# A nanobody against a P-II family nitrogen regulator

The binder covered a largely helical surface of a P-II family nitrogen regulator from an Acholeplasmataceae bacterium. One helix offered mostly charged side chains, and another mixed charges with exposed hydrophobic groups. Every structure and binding outcome here was computed, and none was measured.

Target sequence: MKAVVIVLNDLNYLDEVLEAFVRLGVEGATILDSYGMGKALRDSKSLNYLMKGSIERSIPKETESSKTIFSIVPDNEKADFLIKTIESILYRSESKLVGFLFSLPVSSINPIIKK

Starting nanobody sequence: QVQLQESGGGLVQPGGSLRLSCAASGSISSILAMGWYRQVPGKERELVATILNSGSTYFADSARGRFTISRGNAKNTVYLQMNNLKPEDTAVYYCWSWSYGEKGRETWGQGTQVTVSS

Numbering runs sequentially along each chain, without an antibody scheme. At the start, the binder's CDR2 lay against target F81, K84 and T85, while CDR3 reached target E16, E19, R23, I89 and R92. Each step was compared with the parent, the best design up to that point.

## CDR2 and the CDR3 loop

In step 1, L52V conferred greatly diminished predicted binding. Binder L52 had rested against target F81, K84 and T85, and the variant could not be placed reliably. Valine is shorter, so it may have left this patch underfilled in the starting design.

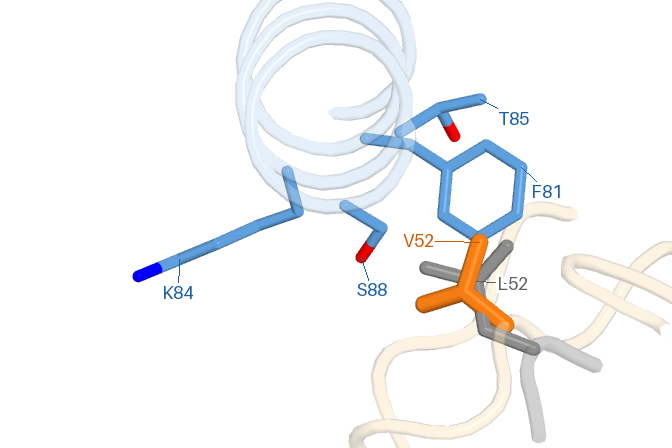
L52V beside target F81, K84, T85 and S88, with the old side chain gray, the new one orange and target residues blue. In every panel, a dashed line is a polar contact in that particular model; the text goes by what most predictions agree on, which may be fewer bonds.

For the E102N+K103H variant in step 2, predicted affinity fell sharply. In CDR3, E102 had only grazed target E16, and K103 target D15 and E19. No dependable binding mode emerged, and such faint contacts did not explain the loss.

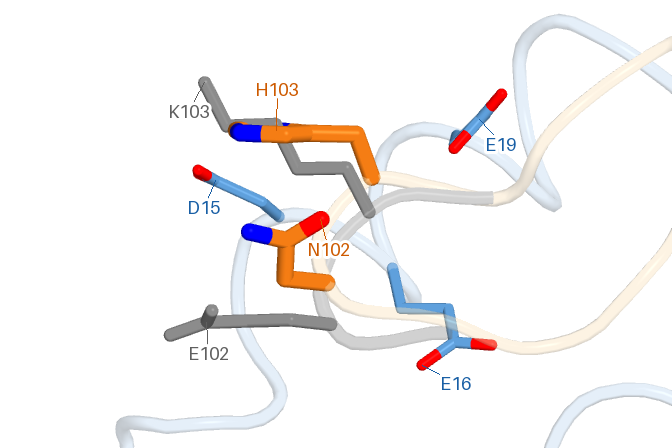
E102N+K103H overlaid on the parent's pose, near target D15, E16 and E19.

In step 3, K103H+R105D greatly reduced modelled binding, leaving the placement uncertain. Binder K103 and R105 had both skimmed target E19. Exchanging two positive charges for histidine and an acid may have suited this acidic patch poorly, but neither edit was isolated.

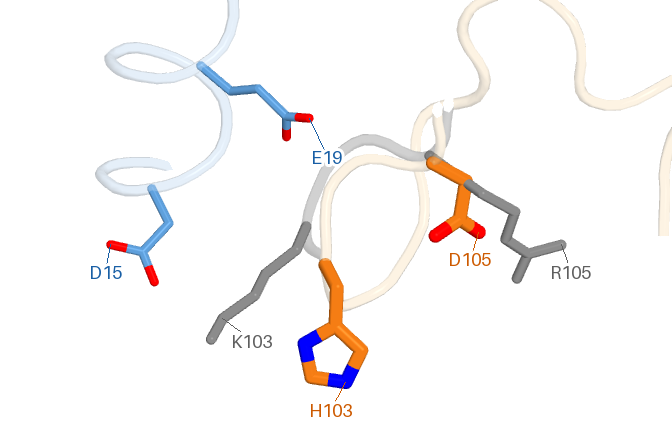
K103H+R105D overlaid on the parent's pose, near target D15 and E19.

Once R105Y was introduced in step 4, the nanobody became a much weaker predicted binder, with no settled position. Binder R105 had made only marginal contact with target E19. Both replacements at 105 removed its positive charge, so longer-range attraction or an effect on loop shape may have mattered.

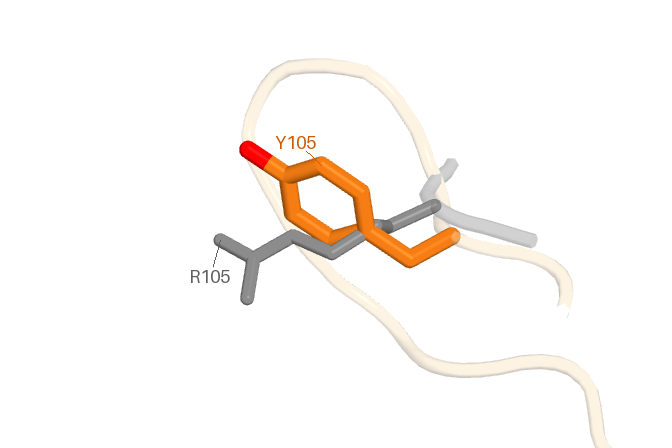
R105Y, with no target residue near enough to be drawn.

In step 5, Y100S+E106D left the modelled complex about as stable as before and was not kept. Binder Y100 had leaned on target R92, and serine held that contact while adding a hydrogen bond. Binder D106 retained the salt bridge to target R23, though the shorter acid lost glutamate's packing against it.

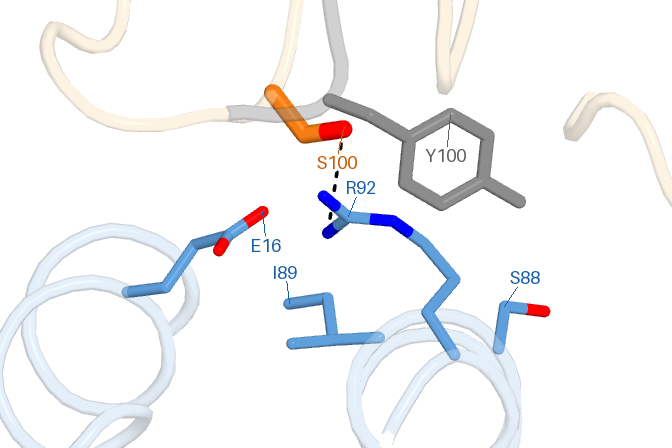
Y100S with target E16, S88, I89 and R92.

In step 6, W98Y conferred far poorer predicted binding. Binder W98 had spanned both target helices, touching E19, A20, R23, T85 and I89. The variant had no reliable pose, perhaps because tyrosine's smaller ring could not cover that span in this parent.

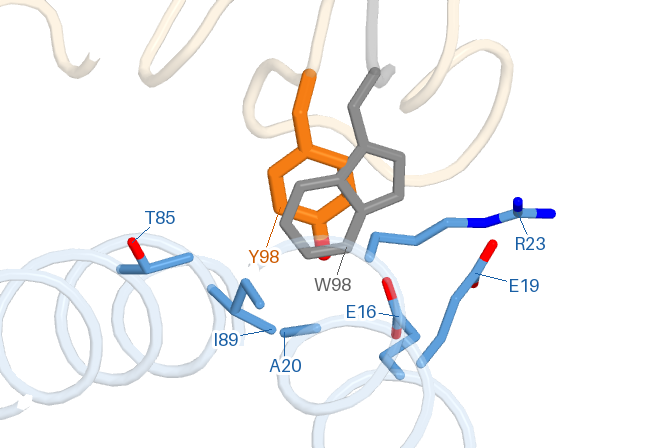
W98Y among target E16, E19, A20, R23, T85 and I89.

For L52F in step 7, predicted affinity dropped steeply. Leucine's fit against target F81, K84 and T85 gave way to an uncertain placement. A rigid aromatic ring may have crowded the site, and the starting design had now rejected both a smaller and a larger residue at 52.

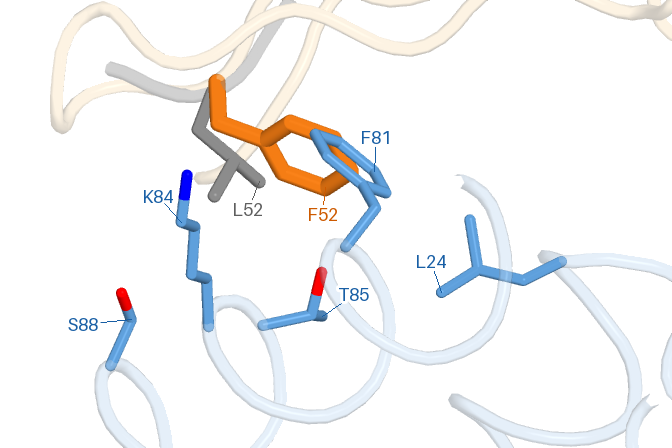
L52F overlaid on the parent's pose, with target L24, F81, K84, T85 and S88.

In step 8, G101R+K103E did essentially nothing to predicted binding and was set aside. The backbone hydrogen bond from binder G101 to target E16 disappeared, and the arginine sat near the like-charged target R92. Binder E103 lost lysine's faint contacts with target D15 and E19. The contacts did not explain this tolerance, but a positive charge at 103 appeared dispensable.

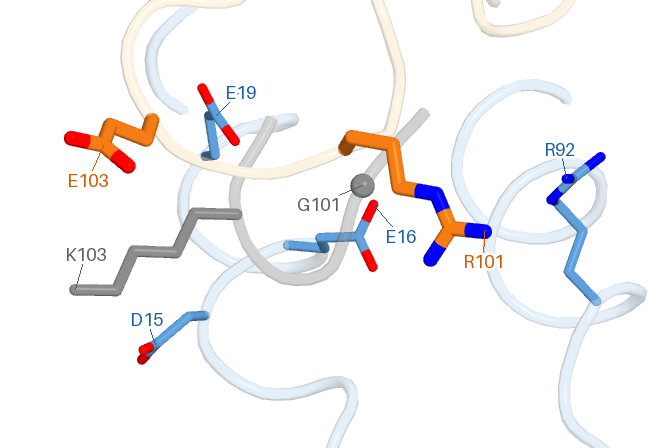
G101R+K103E with target D15, E16, E19 and R92.

With W98V in step 9, the nanobody became a far weaker predicted binder and could not be positioned with confidence. Valine presumably lacked the tryptophan's reach from target E19 and R23 across to T85 and I89, on which the starting design seemed to depend.

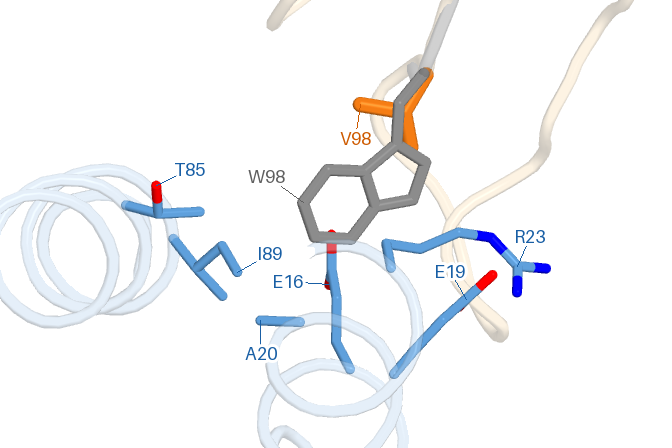
W98V overlaid on the parent's pose, with target E19, A20, R23, T85 and I89.

## CDR1 and CDR2 around target F81

In step 10, A33L stabilized the modelled complex and became the parent. Binder A33 in CDR1 had made no lasting contact, whereas leucine reached target F81. Covering more of that hydrophobic ring probably supplied the gain, even as binder W98 lost contact with target A20 and T85.

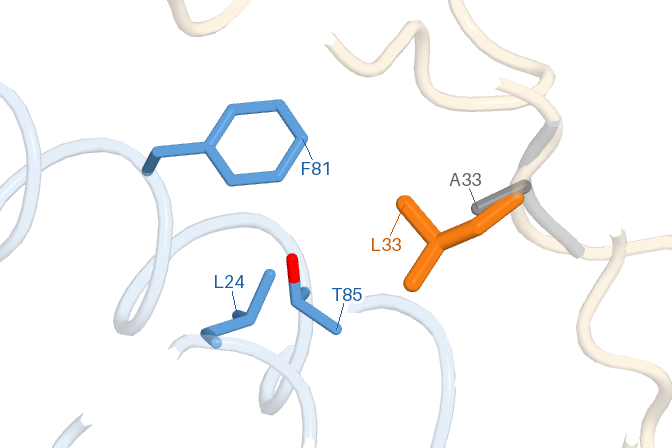
A33L beside target L24, F81 and T85.

In step 11, L52V, now alongside L33, conferred improved predicted binding and was carried forward. Valine kept target F81 but released K84 and T85. Binder N53 gained a hydrogen bond to target S88, binder S56 met target K84, and binder Y100 settled against target S88. Meanwhile, binder Y37 lost its hydrogen bond to the target R23 backbone, and binder W98 left target I89.

The same edit had fared badly in step 1, and only A33L distinguished the two parents. With L33 also covering target F81, a smaller residue at 52 may have let CDR2 settle differently.

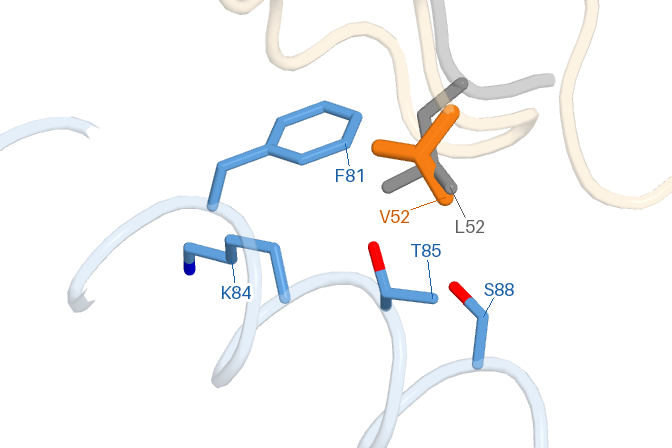
L52V beside target F81, K84, T85 and S88.

For V52I+K103W in step 12, predicted affinity fell a long way and the pose became unreliable. Binder V52 had touched target F81, while K103 had brushed target E19. Both edits added hydrophobic bulk, and either could have disturbed the fit.

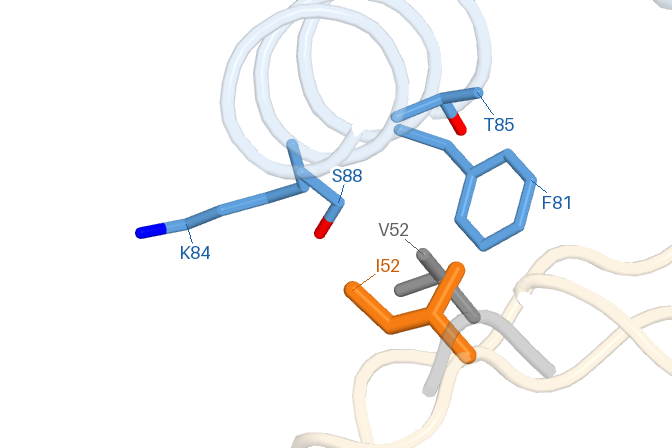
V52I overlaid on the parent's pose, with target F81, K84, T85 and S88.

## The edges near target S88 and E19

In step 13, Y100W+K103N strongly reduced predicted binding, with no trustworthy placement. Binder Y100 had lain against target S88, I89 and R92 and hydrogen-bonded to the S88 backbone, while K103 remained peripheral. Tryptophan is larger and lacks the hydroxyl that tyrosine and serine share, which may have mattered, though K103N could also have contributed.

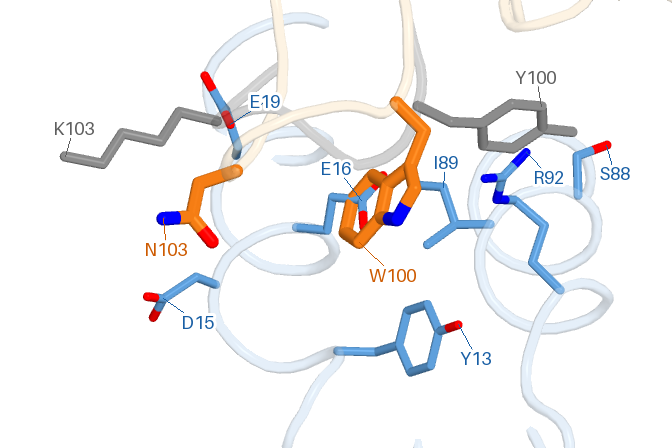
Y100W+K103N overlaid on the parent's pose, with target D15, E16, E19, S88, I89 and R92.

Once N53D+E102T was introduced in step 14, the nanobody became a tighter predicted binder and the new parent. Binder D53 kept asparagine's hydrogen bond to target S88. Binder T102 lightly touched target E16 and E19, where E102 by then had no steady contact, and binder Y100 lost its bond to the target S88 backbone. Aspartate may have been a stronger acceptor, or threonine may have eased repulsion from the target's acids; the credit could not be divided.

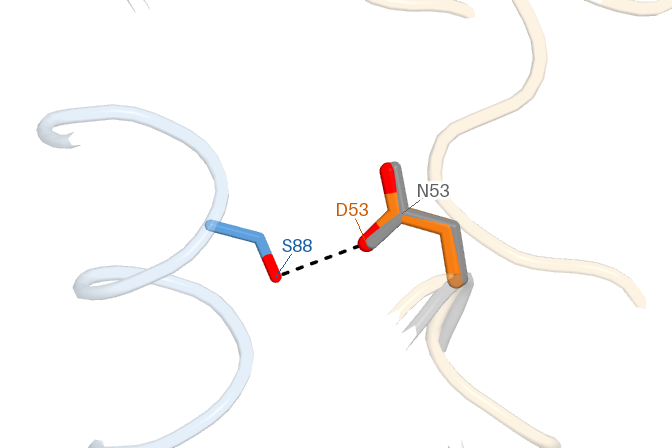
N53D beside target S88.

## The charged patches

In step 15, W98D left predicted stability about unchanged and was not kept. By now binder W98 touched only target E19 and R23, and aspartate stayed against R23, adding a salt bridge. Binder L33 reached target T85, binder R105 formed a salt bridge with target E19, and binder E106 gained packing against target R23, while binder G104 lost its backbone bond to E19. The reduced role of W98 and the new charge pairs might explain the contrast with steps 6 and 9.

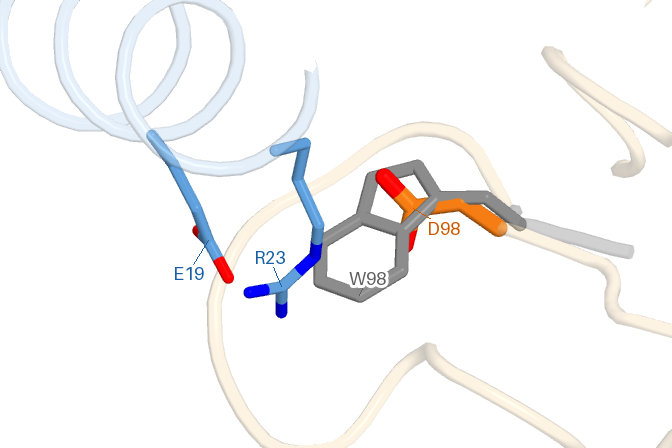
W98D with target E19 and R23.

In step 16, K103R conferred no real change in predicted binding, and the parent stood. Arginine preserved the charge and, like lysine, only skirted target E19.

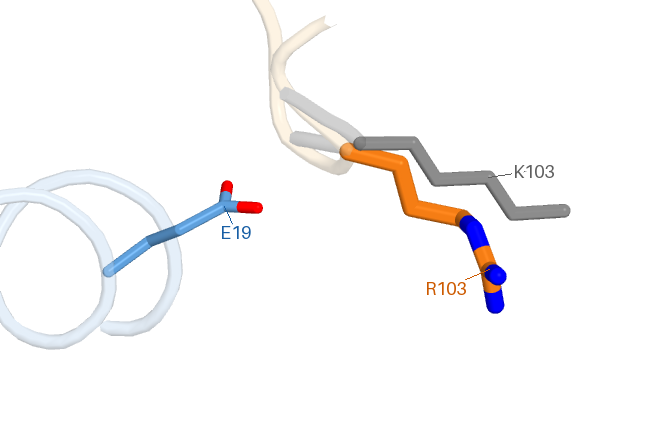
K103R near target E19.

For S56R in step 17, predicted affinity stayed level, so the edit was dropped. Arginine kept serine's contact with target K84, reached F81 and formed salt bridges with E77 and D80. Binder R64, however, lost its own salt bridge to target E77, so the new pairing may largely have replaced an existing one.

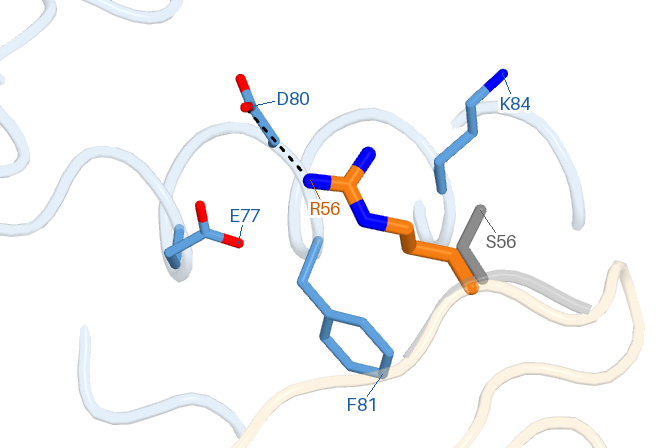
S56R with target E77, D80, F81 and K84.

## What this target wants

The best design came from step 14 and carried A33L+L52V+N53D+E102T. It was predicted to bind far better than the start, with a confidently modelled interface.

Final sequence: QVQLQESGGGLVQPGGSLRLSCAASGSISSILLMGWYRQVPGKERELVATIVDSGSTYFADSARGRFTISRGNAKNTVYLQMNNLKPEDTAVYYCWSWSYGTKGRETWGQGTQVTVSS

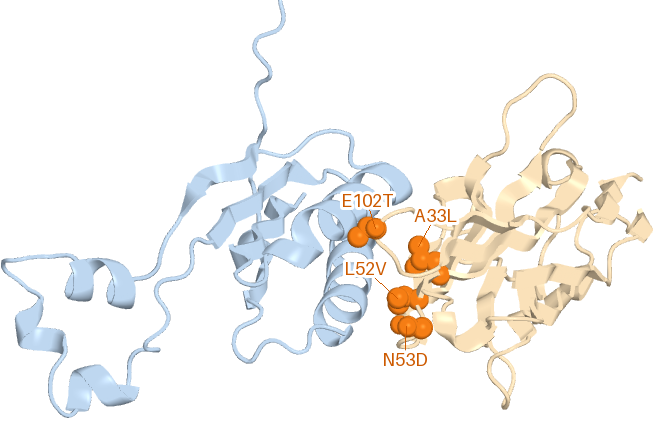
The final complex, with the target pale blue, the binder pale orange and side chains that differ from the start shown as orange spheres.

The predictions favored closely fitted packing around target F81, supplied by binder L33, T50, V52 and Y58. Leucine at 33 helped, and valine at 52 helped only with that leucine present. Binder L32 and Y100 covered target I89, and binder D53 provided a hydrogen-bond partner for target S88.

On the charged flanks, the favored design paired binder R64 with target D75 and E77, and an acid at binder 106 with target R23. Binder W96 and W98 also lay against R23, while the CDR3 backbone bonded to target E16 and E19. Aspartate could stand in for W98 in the improved design, but extra salt bridges from 98 or 56 brought no net predicted gain.

The predictions argued against phenylalanine at 52, tyrosine or valine at 98 and loss of the arginine at 105, all tested in the starting design. They also showed that an edit's value depended on its neighbors, so a failure at one position was worth retesting once the nearby packing had changed.